The site on ThiS, a bacterial thiamine biosynthesis protein, poses a mixed chemical problem. Its strands and loops expose polar backbone groups, while a neighboring helix places aromatic, aliphatic and acidic side chains close together. A binder has to cover the nonpolar surface while compensating any polar group that it strips of water.

The target sequence is: MKEHISVMVNGVTEKVPRGKSLLWLKDILGEKDANMIVERNGVFVYPQQYDSVFVEDGDTIEFINPDFGG

The starting design is a helical minibinder of 85 residues: SKLIEAQRGFLRRLAAPQLHALALKKGVSEKDTDEFIDEFFENLSGERIAEIFREGKTPRERAKMVMNLGSMSLNLRIKKLKEAQ

All structures and effects described here come from computational prediction, and none has been confirmed by experiment. Each trial makes a substitution in the running best, initially the starting design, and is compared with it.

The first trial, E83Y near the end of binder helix 4, decreases predicted affinity. Glu83 only grazes target Pro17, and Tyr83 finds no consistent partner. The ring therefore seems to offer nothing in exchange for the lost charge, although such sparse contacts leave the cause uncertain. Glu83 is retained.

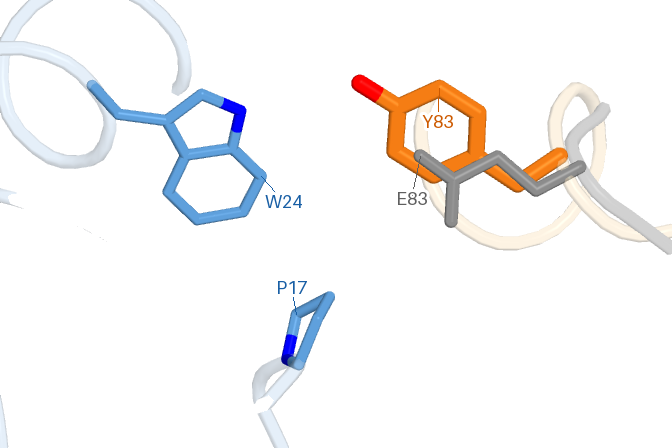
E83Y beside target Pro17 and Trp24, with the old side chain in gray, the new one in orange and target residues in blue. Dashes in these pictures mark polar contacts in a single prediction; the text counts only contacts that most of the models share.

M72Q, earlier in the same helix, is predicted to be tolerated, with essentially no change. Met72 lies against target Leu29 and Glu31. Gln72 keeps the Leu29 contact and hydrogen bonds to target Asn10 and Glu31, while binder Asn75 and Leu76 gain packing nearby. The new bonds may merely repay the cost of desolvating the amide. The running best is unchanged.

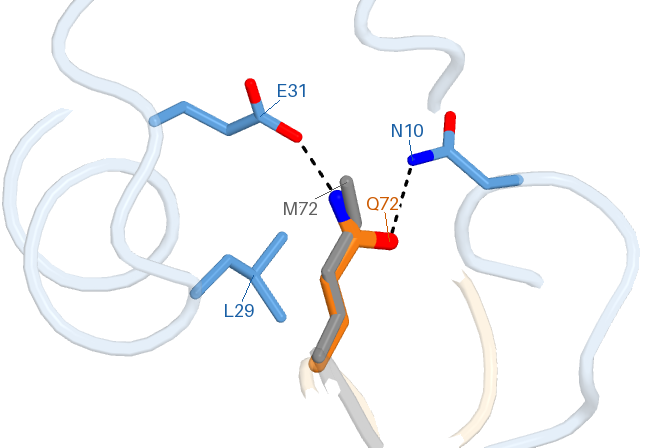
M72Q with target Asn10, Leu29 and Glu31.

In binder helix 2, F40E produces a large predicted loss. Phe40 rests on target Val12, whereas the glutamate variant cannot be placed reliably on the target. A phenyl ring suits the hydrocarbon surface of a valine, and a carboxylate there probably removes that packing and resists burial as well. Phe40 stays.

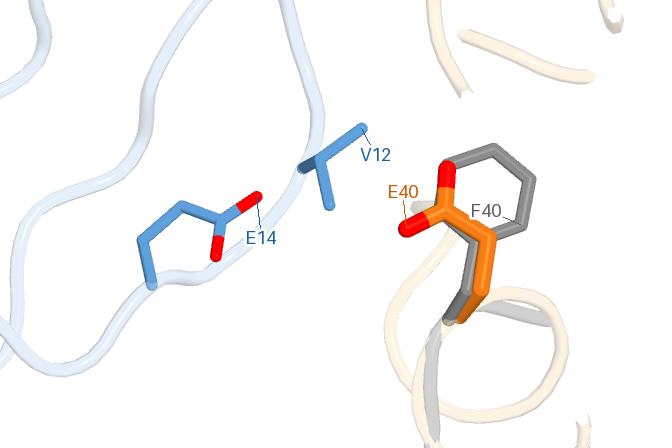
F40E laid onto the earlier design's pose, with target Val12 and Glu14.

L76Q, in helix 4, is strongly disfavored by the calculation. Leu76 reaches both a target strand, at Glu14 and Val16, and the target helix, at Trp24 and Ile28. With glutamine, no dependable bound arrangement emerges. The likely difficulty is a polar amide in largely nonpolar surroundings, and the substitution is dropped.

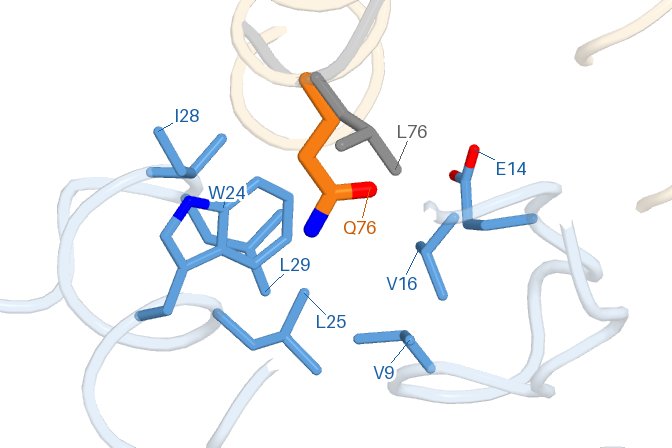
L76Q superimposed on the earlier design's pose, among target residues including Glu14, Val16, Trp24 and Ile28.

With M72V, predicted affinity increases greatly. Where Met72 touches target Leu29 and Glu31, Val72 sits against Ile28 and Leu29, an entirely aliphatic pair. Elsewhere, binder Asn75 gains contact with target Ile28, binder Lys79 exchanges Ile28 for a salt bridge to target Asp27, and binder Lys80 meets target Pro17. A compact nonpolar side chain plausibly lets helix 4 seat better than the longer methionine or glutamine does. This variant becomes the running best.

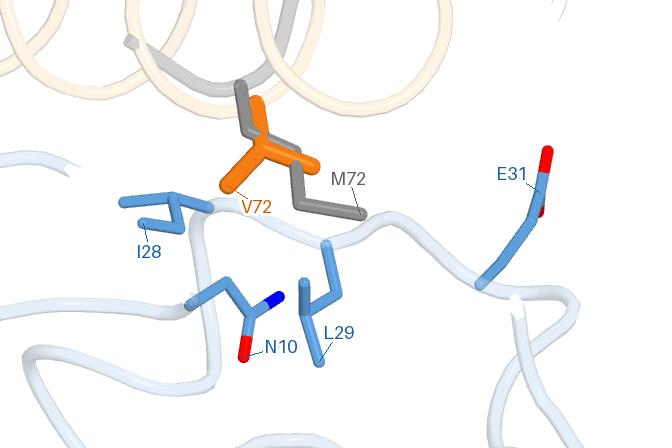
M72V with target Asn10, Ile28, Leu29 and Glu31.

K79Y, two turns farther along helix 4, gives a predicted loss. Lys79 lies along target Trp24 and pairs with Asp27, while Tyr79 contacts Trp24 and Ile28 but cannot form the salt bridge. Binder Val72 and Asn75 both leave target Ile28, and the Asn75 hydrogen bond moves to the backbone of target Leu29. The ring's packing apparently falls short of repaying these changes, and Lys79 is kept.

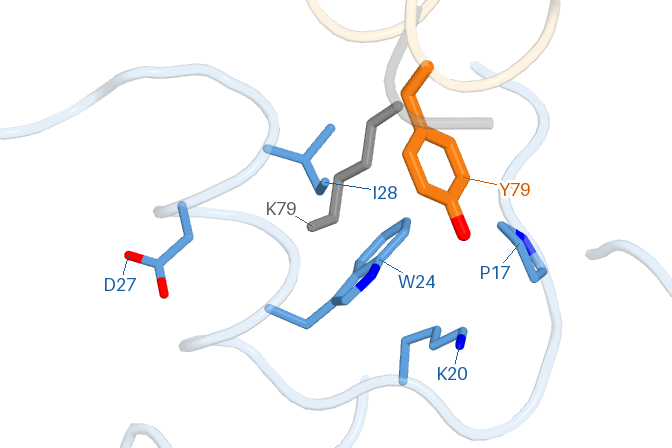
K79Y near target Pro17, Lys20, Trp24, Asp27 and Ile28.

N43K, in helix 2, is predicted to be severely damaging. Asn43 fits against target Thr13, and the two residues share a backbone-to-backbone hydrogen bond. The lysine variant has no well-defined binding mode and is set aside. Lysine has the same backbone groups, so the effect is presumably indirect, perhaps through side-chain fit or the local conformation that presents the backbone.

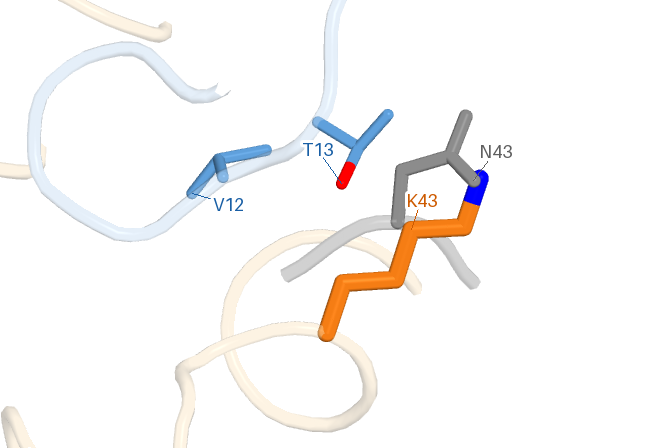
N43K with target Val12 and Thr13.

Shortening the side chain at position 76 through L76V sharply decreases predicted affinity. In the running best, Leu76 contacts target Glu14, Trp24 and Ile28, but with valine the binder's placement becomes uncertain. Nonpolar character alone appears insufficient: valine may be too short to span strand and helix, and its β-branching is less suited to a helical backbone. Leucine remains.

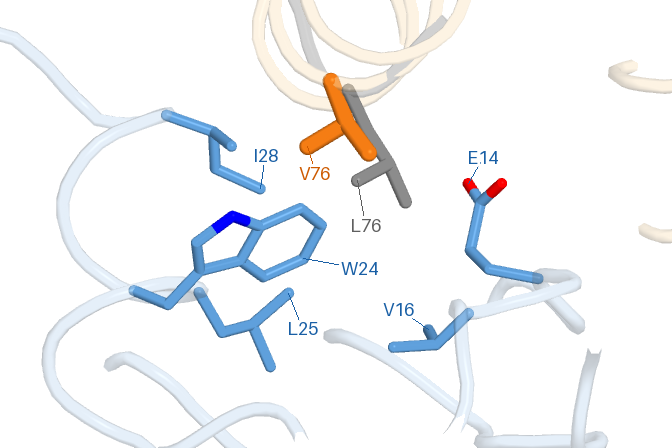
L76V overlaid on the earlier design's pose, with target Glu14, Val16, Trp24, Leu25 and Ile28.

The isomeric substitution L76I is disfavored by the calculation, though less severely than L76V. Ile76 keeps leucine's contacts with target Glu14 and Ile28 and reaches Val9 and Leu25, but gives up Trp24. Binder Val72 also loses target Ile28, and binder Lys80 shifts its packing from target Pro17 to Lys15. Matching leucine's volume seems to preserve the complex, while the different branching disturbs the fit. The running best stands.

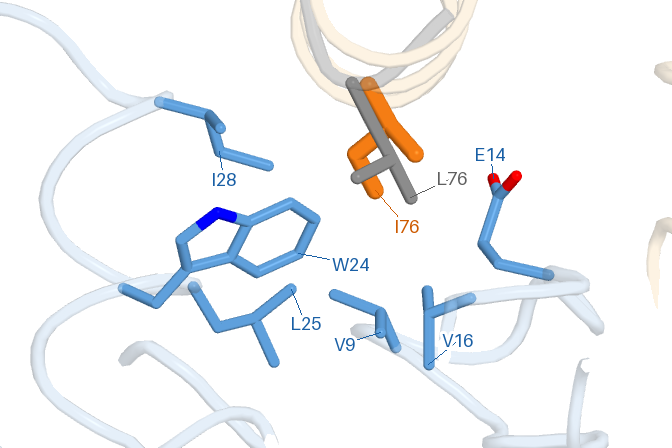
L76I among target Val9, Glu14, Val16, Trp24, Leu25 and Ile28.

N43D brings a large predicted loss. The packing and backbone hydrogen bond between binder Asn43 and target Thr13 give way to a complex that cannot be modelled with confidence. Aspartate is nearly the same size as asparagine, so bulk cannot account for both this result and that of N43K. A need for a neutral amide would fit both, although the contacts do not show why. Asn43 is retained.

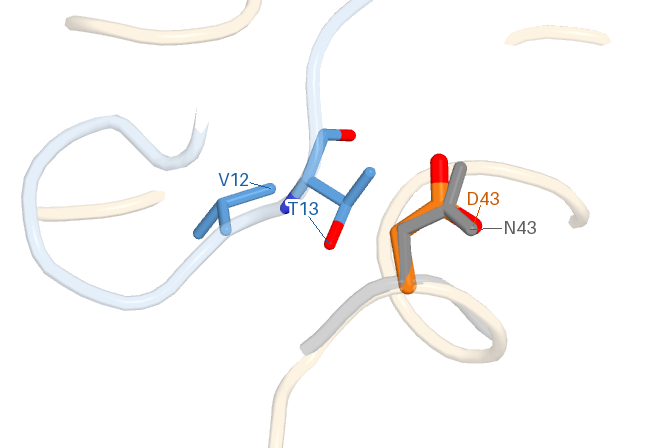
N43D placed on the earlier design's pose, with target Val12 and Thr13.

K80L, in helix 4, is predicted to be advantageous. Lys80 hydrogen bonds to the backbone of target Lys15 and touches Pro17. Leu80 gives up that bond but covers both Pro17 and Trp24, and binder Leu76 gains contact with target Leu25. Burying these ring surfaces is probably worth more than a hydrogen bond from a flexible, well-solvated amine. Leu80 joins Val72 in the running best.

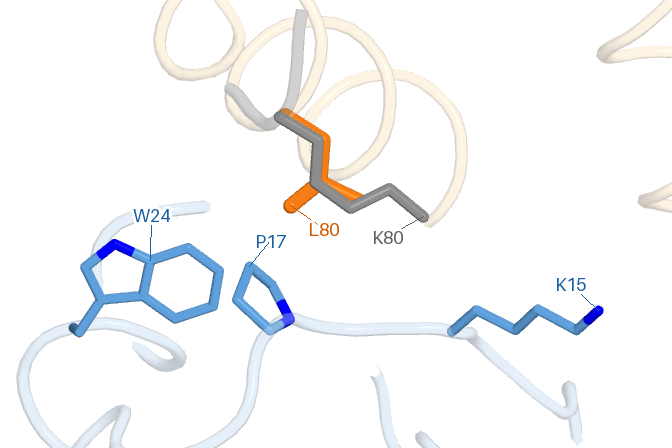
K80L with target Lys15, Pro17 and Trp24.

Restoring methionine through V72M decreases predicted affinity. Position 72 trades target Ile28 for Glu31 while keeping Leu29. Binder Asn75 loses its hold on target Ile28 and bonds to the Leu29 backbone, and binder Leu76 separates from target Leu25. The preference for valine thus holds with either lysine or leucine at position 80, and Val72 is carried forward.

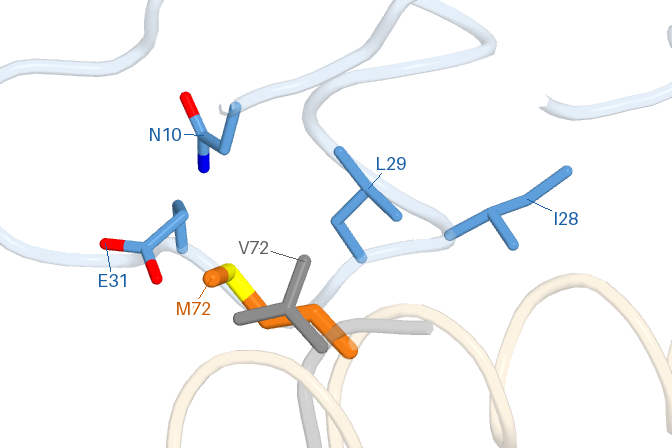
V72M with target Asn10, Ile28, Leu29 and Glu31.

K79L is heavily disfavored by the calculation. Leu79 maintains lysine's contact with target Trp24 but forfeits the Asp27 salt bridge and acquires no new partner. Binder Val72 and Asn75 also lose packing against target Ile28, as does Leu76 against target Leu25. Unlike the same exchange at position 80, this one appears to remove a polar interaction with little compensation, and it is not kept.

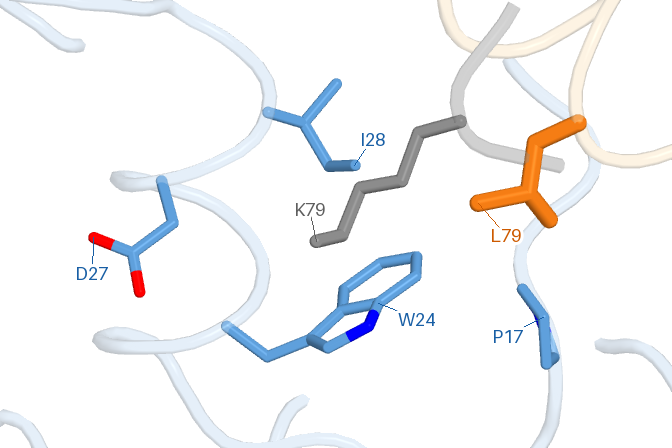
K79L beside target Pro17, Trp24, Asp27 and Ile28.

K79Y, now made alongside Leu80, leaves predicted affinity about the same. Tyrosine again replaces the salt bridge to target Asp27 with packing across Trp24 and Ile28, and binder Val72 and Asn75 again withdraw from Ile28. Here Leu80 also gains contact with target Lys15. The contrast with the earlier K79Y trial suggests that the cost of tyrosine depends on its neighbor at position 80. The running best keeps lysine.

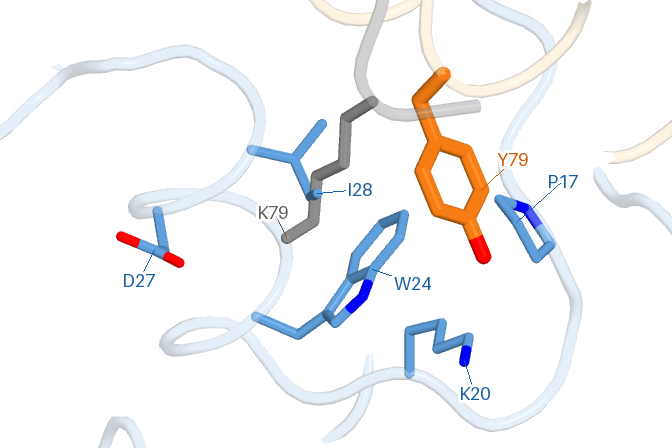
K79Y with target Pro17, Lys20, Trp24, Asp27 and Ile28.

In binder helix 1, F10E is predicted to be tolerated, with no appreciable change. Neither Phe10 nor Glu10 engages the target consistently, although the variant loses the contact between binder Leu76 and target Leu25. Lying outside the interface probably explains why this exchange matters so much less than F40E. Phe10 stays in place.

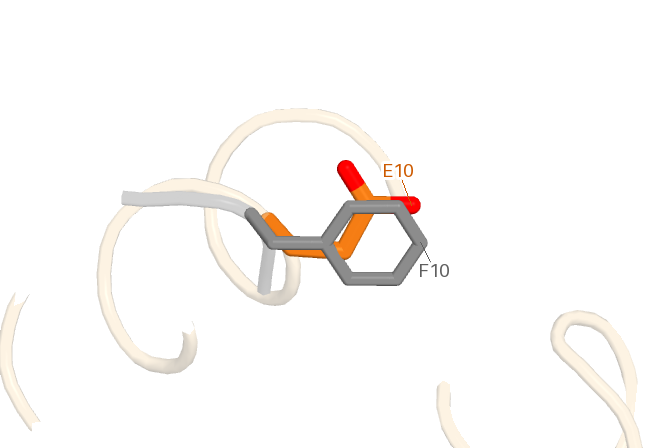
F10E, with no target residue near enough to be drawn.

For K79V, the predicted loss is large. Val79 touches target Ile28 but has neither lysine's Trp24 contact nor its Asp27 salt bridge. Binder Leu80 loses its packing on Trp24, and binder Glu83 loses a hydrogen bond to that residue. Across the variants at position 79, only tyrosine spans both Trp24 and Ile28, which may be why it offsets the missing charge better than leucine or valine. Lys79 is retained.

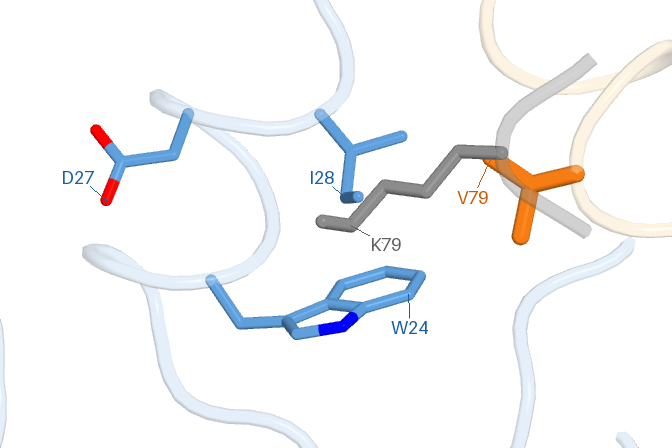
K79V with target Trp24, Asp27 and Ile28.

L76K is predicted to be highly damaging. Leu76 is by now surrounded by target Glu14, Val16, Trp24, Leu25 and Ile28, and the lysine variant yields no trustworthy complex. Although Glu14 could in principle pair with an amine, the cost of burying a charge among the other residues probably dominates, consistent with the glutamine result. The substitution is not adopted.

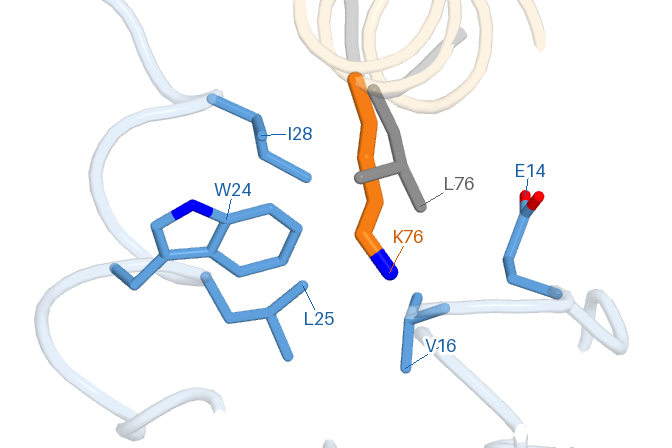
L76K laid onto the earlier design's pose, with target Glu14, Val16, Trp24, Leu25 and Ile28.

The best design in the series carries M72V and K80L. It shows a large predicted gain over the start, and its interface is modelled with confidence.

Its sequence is: SKLIEAQRGFLRRLAAPQLHALALKKGVSEKDTDEFIDEFFENLSGERIAEIFREGKTPRERAKMVMNLGSVSLNLRIKLLKEAQ

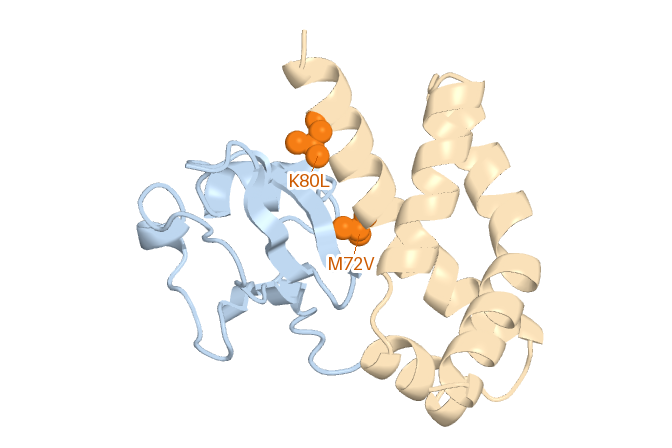
The whole final complex, with the target in pale blue, the binder in pale orange and the side chains changed by M72V and K80L as orange spheres.

The predictions favor a binder whose helix 4 presents closely fitting nonpolar side chains to the target helix and adjacent strand. Leucine is preferred at position 76, among target Glu14, Val16, Trp24, Leu25 and Ile28. It is flanked by a compact valine at 72, against target Ile28 and Leu29, and a leucine at 80, over target Pro17 and Trp24. Position 79 is well served by lysine, which combines contact with target Trp24 and a salt bridge to Asp27; tyrosine matches it only in the Leu80 background. In helix 2, the calculation favors phenylalanine at 40, on target Val12, and neutral asparagine at 43, beside target Thr13.

Further polar contacts complete the modelled interface, though no trial varies them: binder Ser45 with target Gly11, Arg48 with target Asn10 and Glu62, Ser73 with target Glu14, and Asn75 with the backbone of target Ile28. Binder Glu83 hydrogen bonds to target Trp24 and is preferred to tyrosine. The predictions argue against a negative charge at 40, either charge at 43, the longer methionine or glutamine at 72, polar or β-branched residues at 76, and purely aliphatic replacements for Lys79.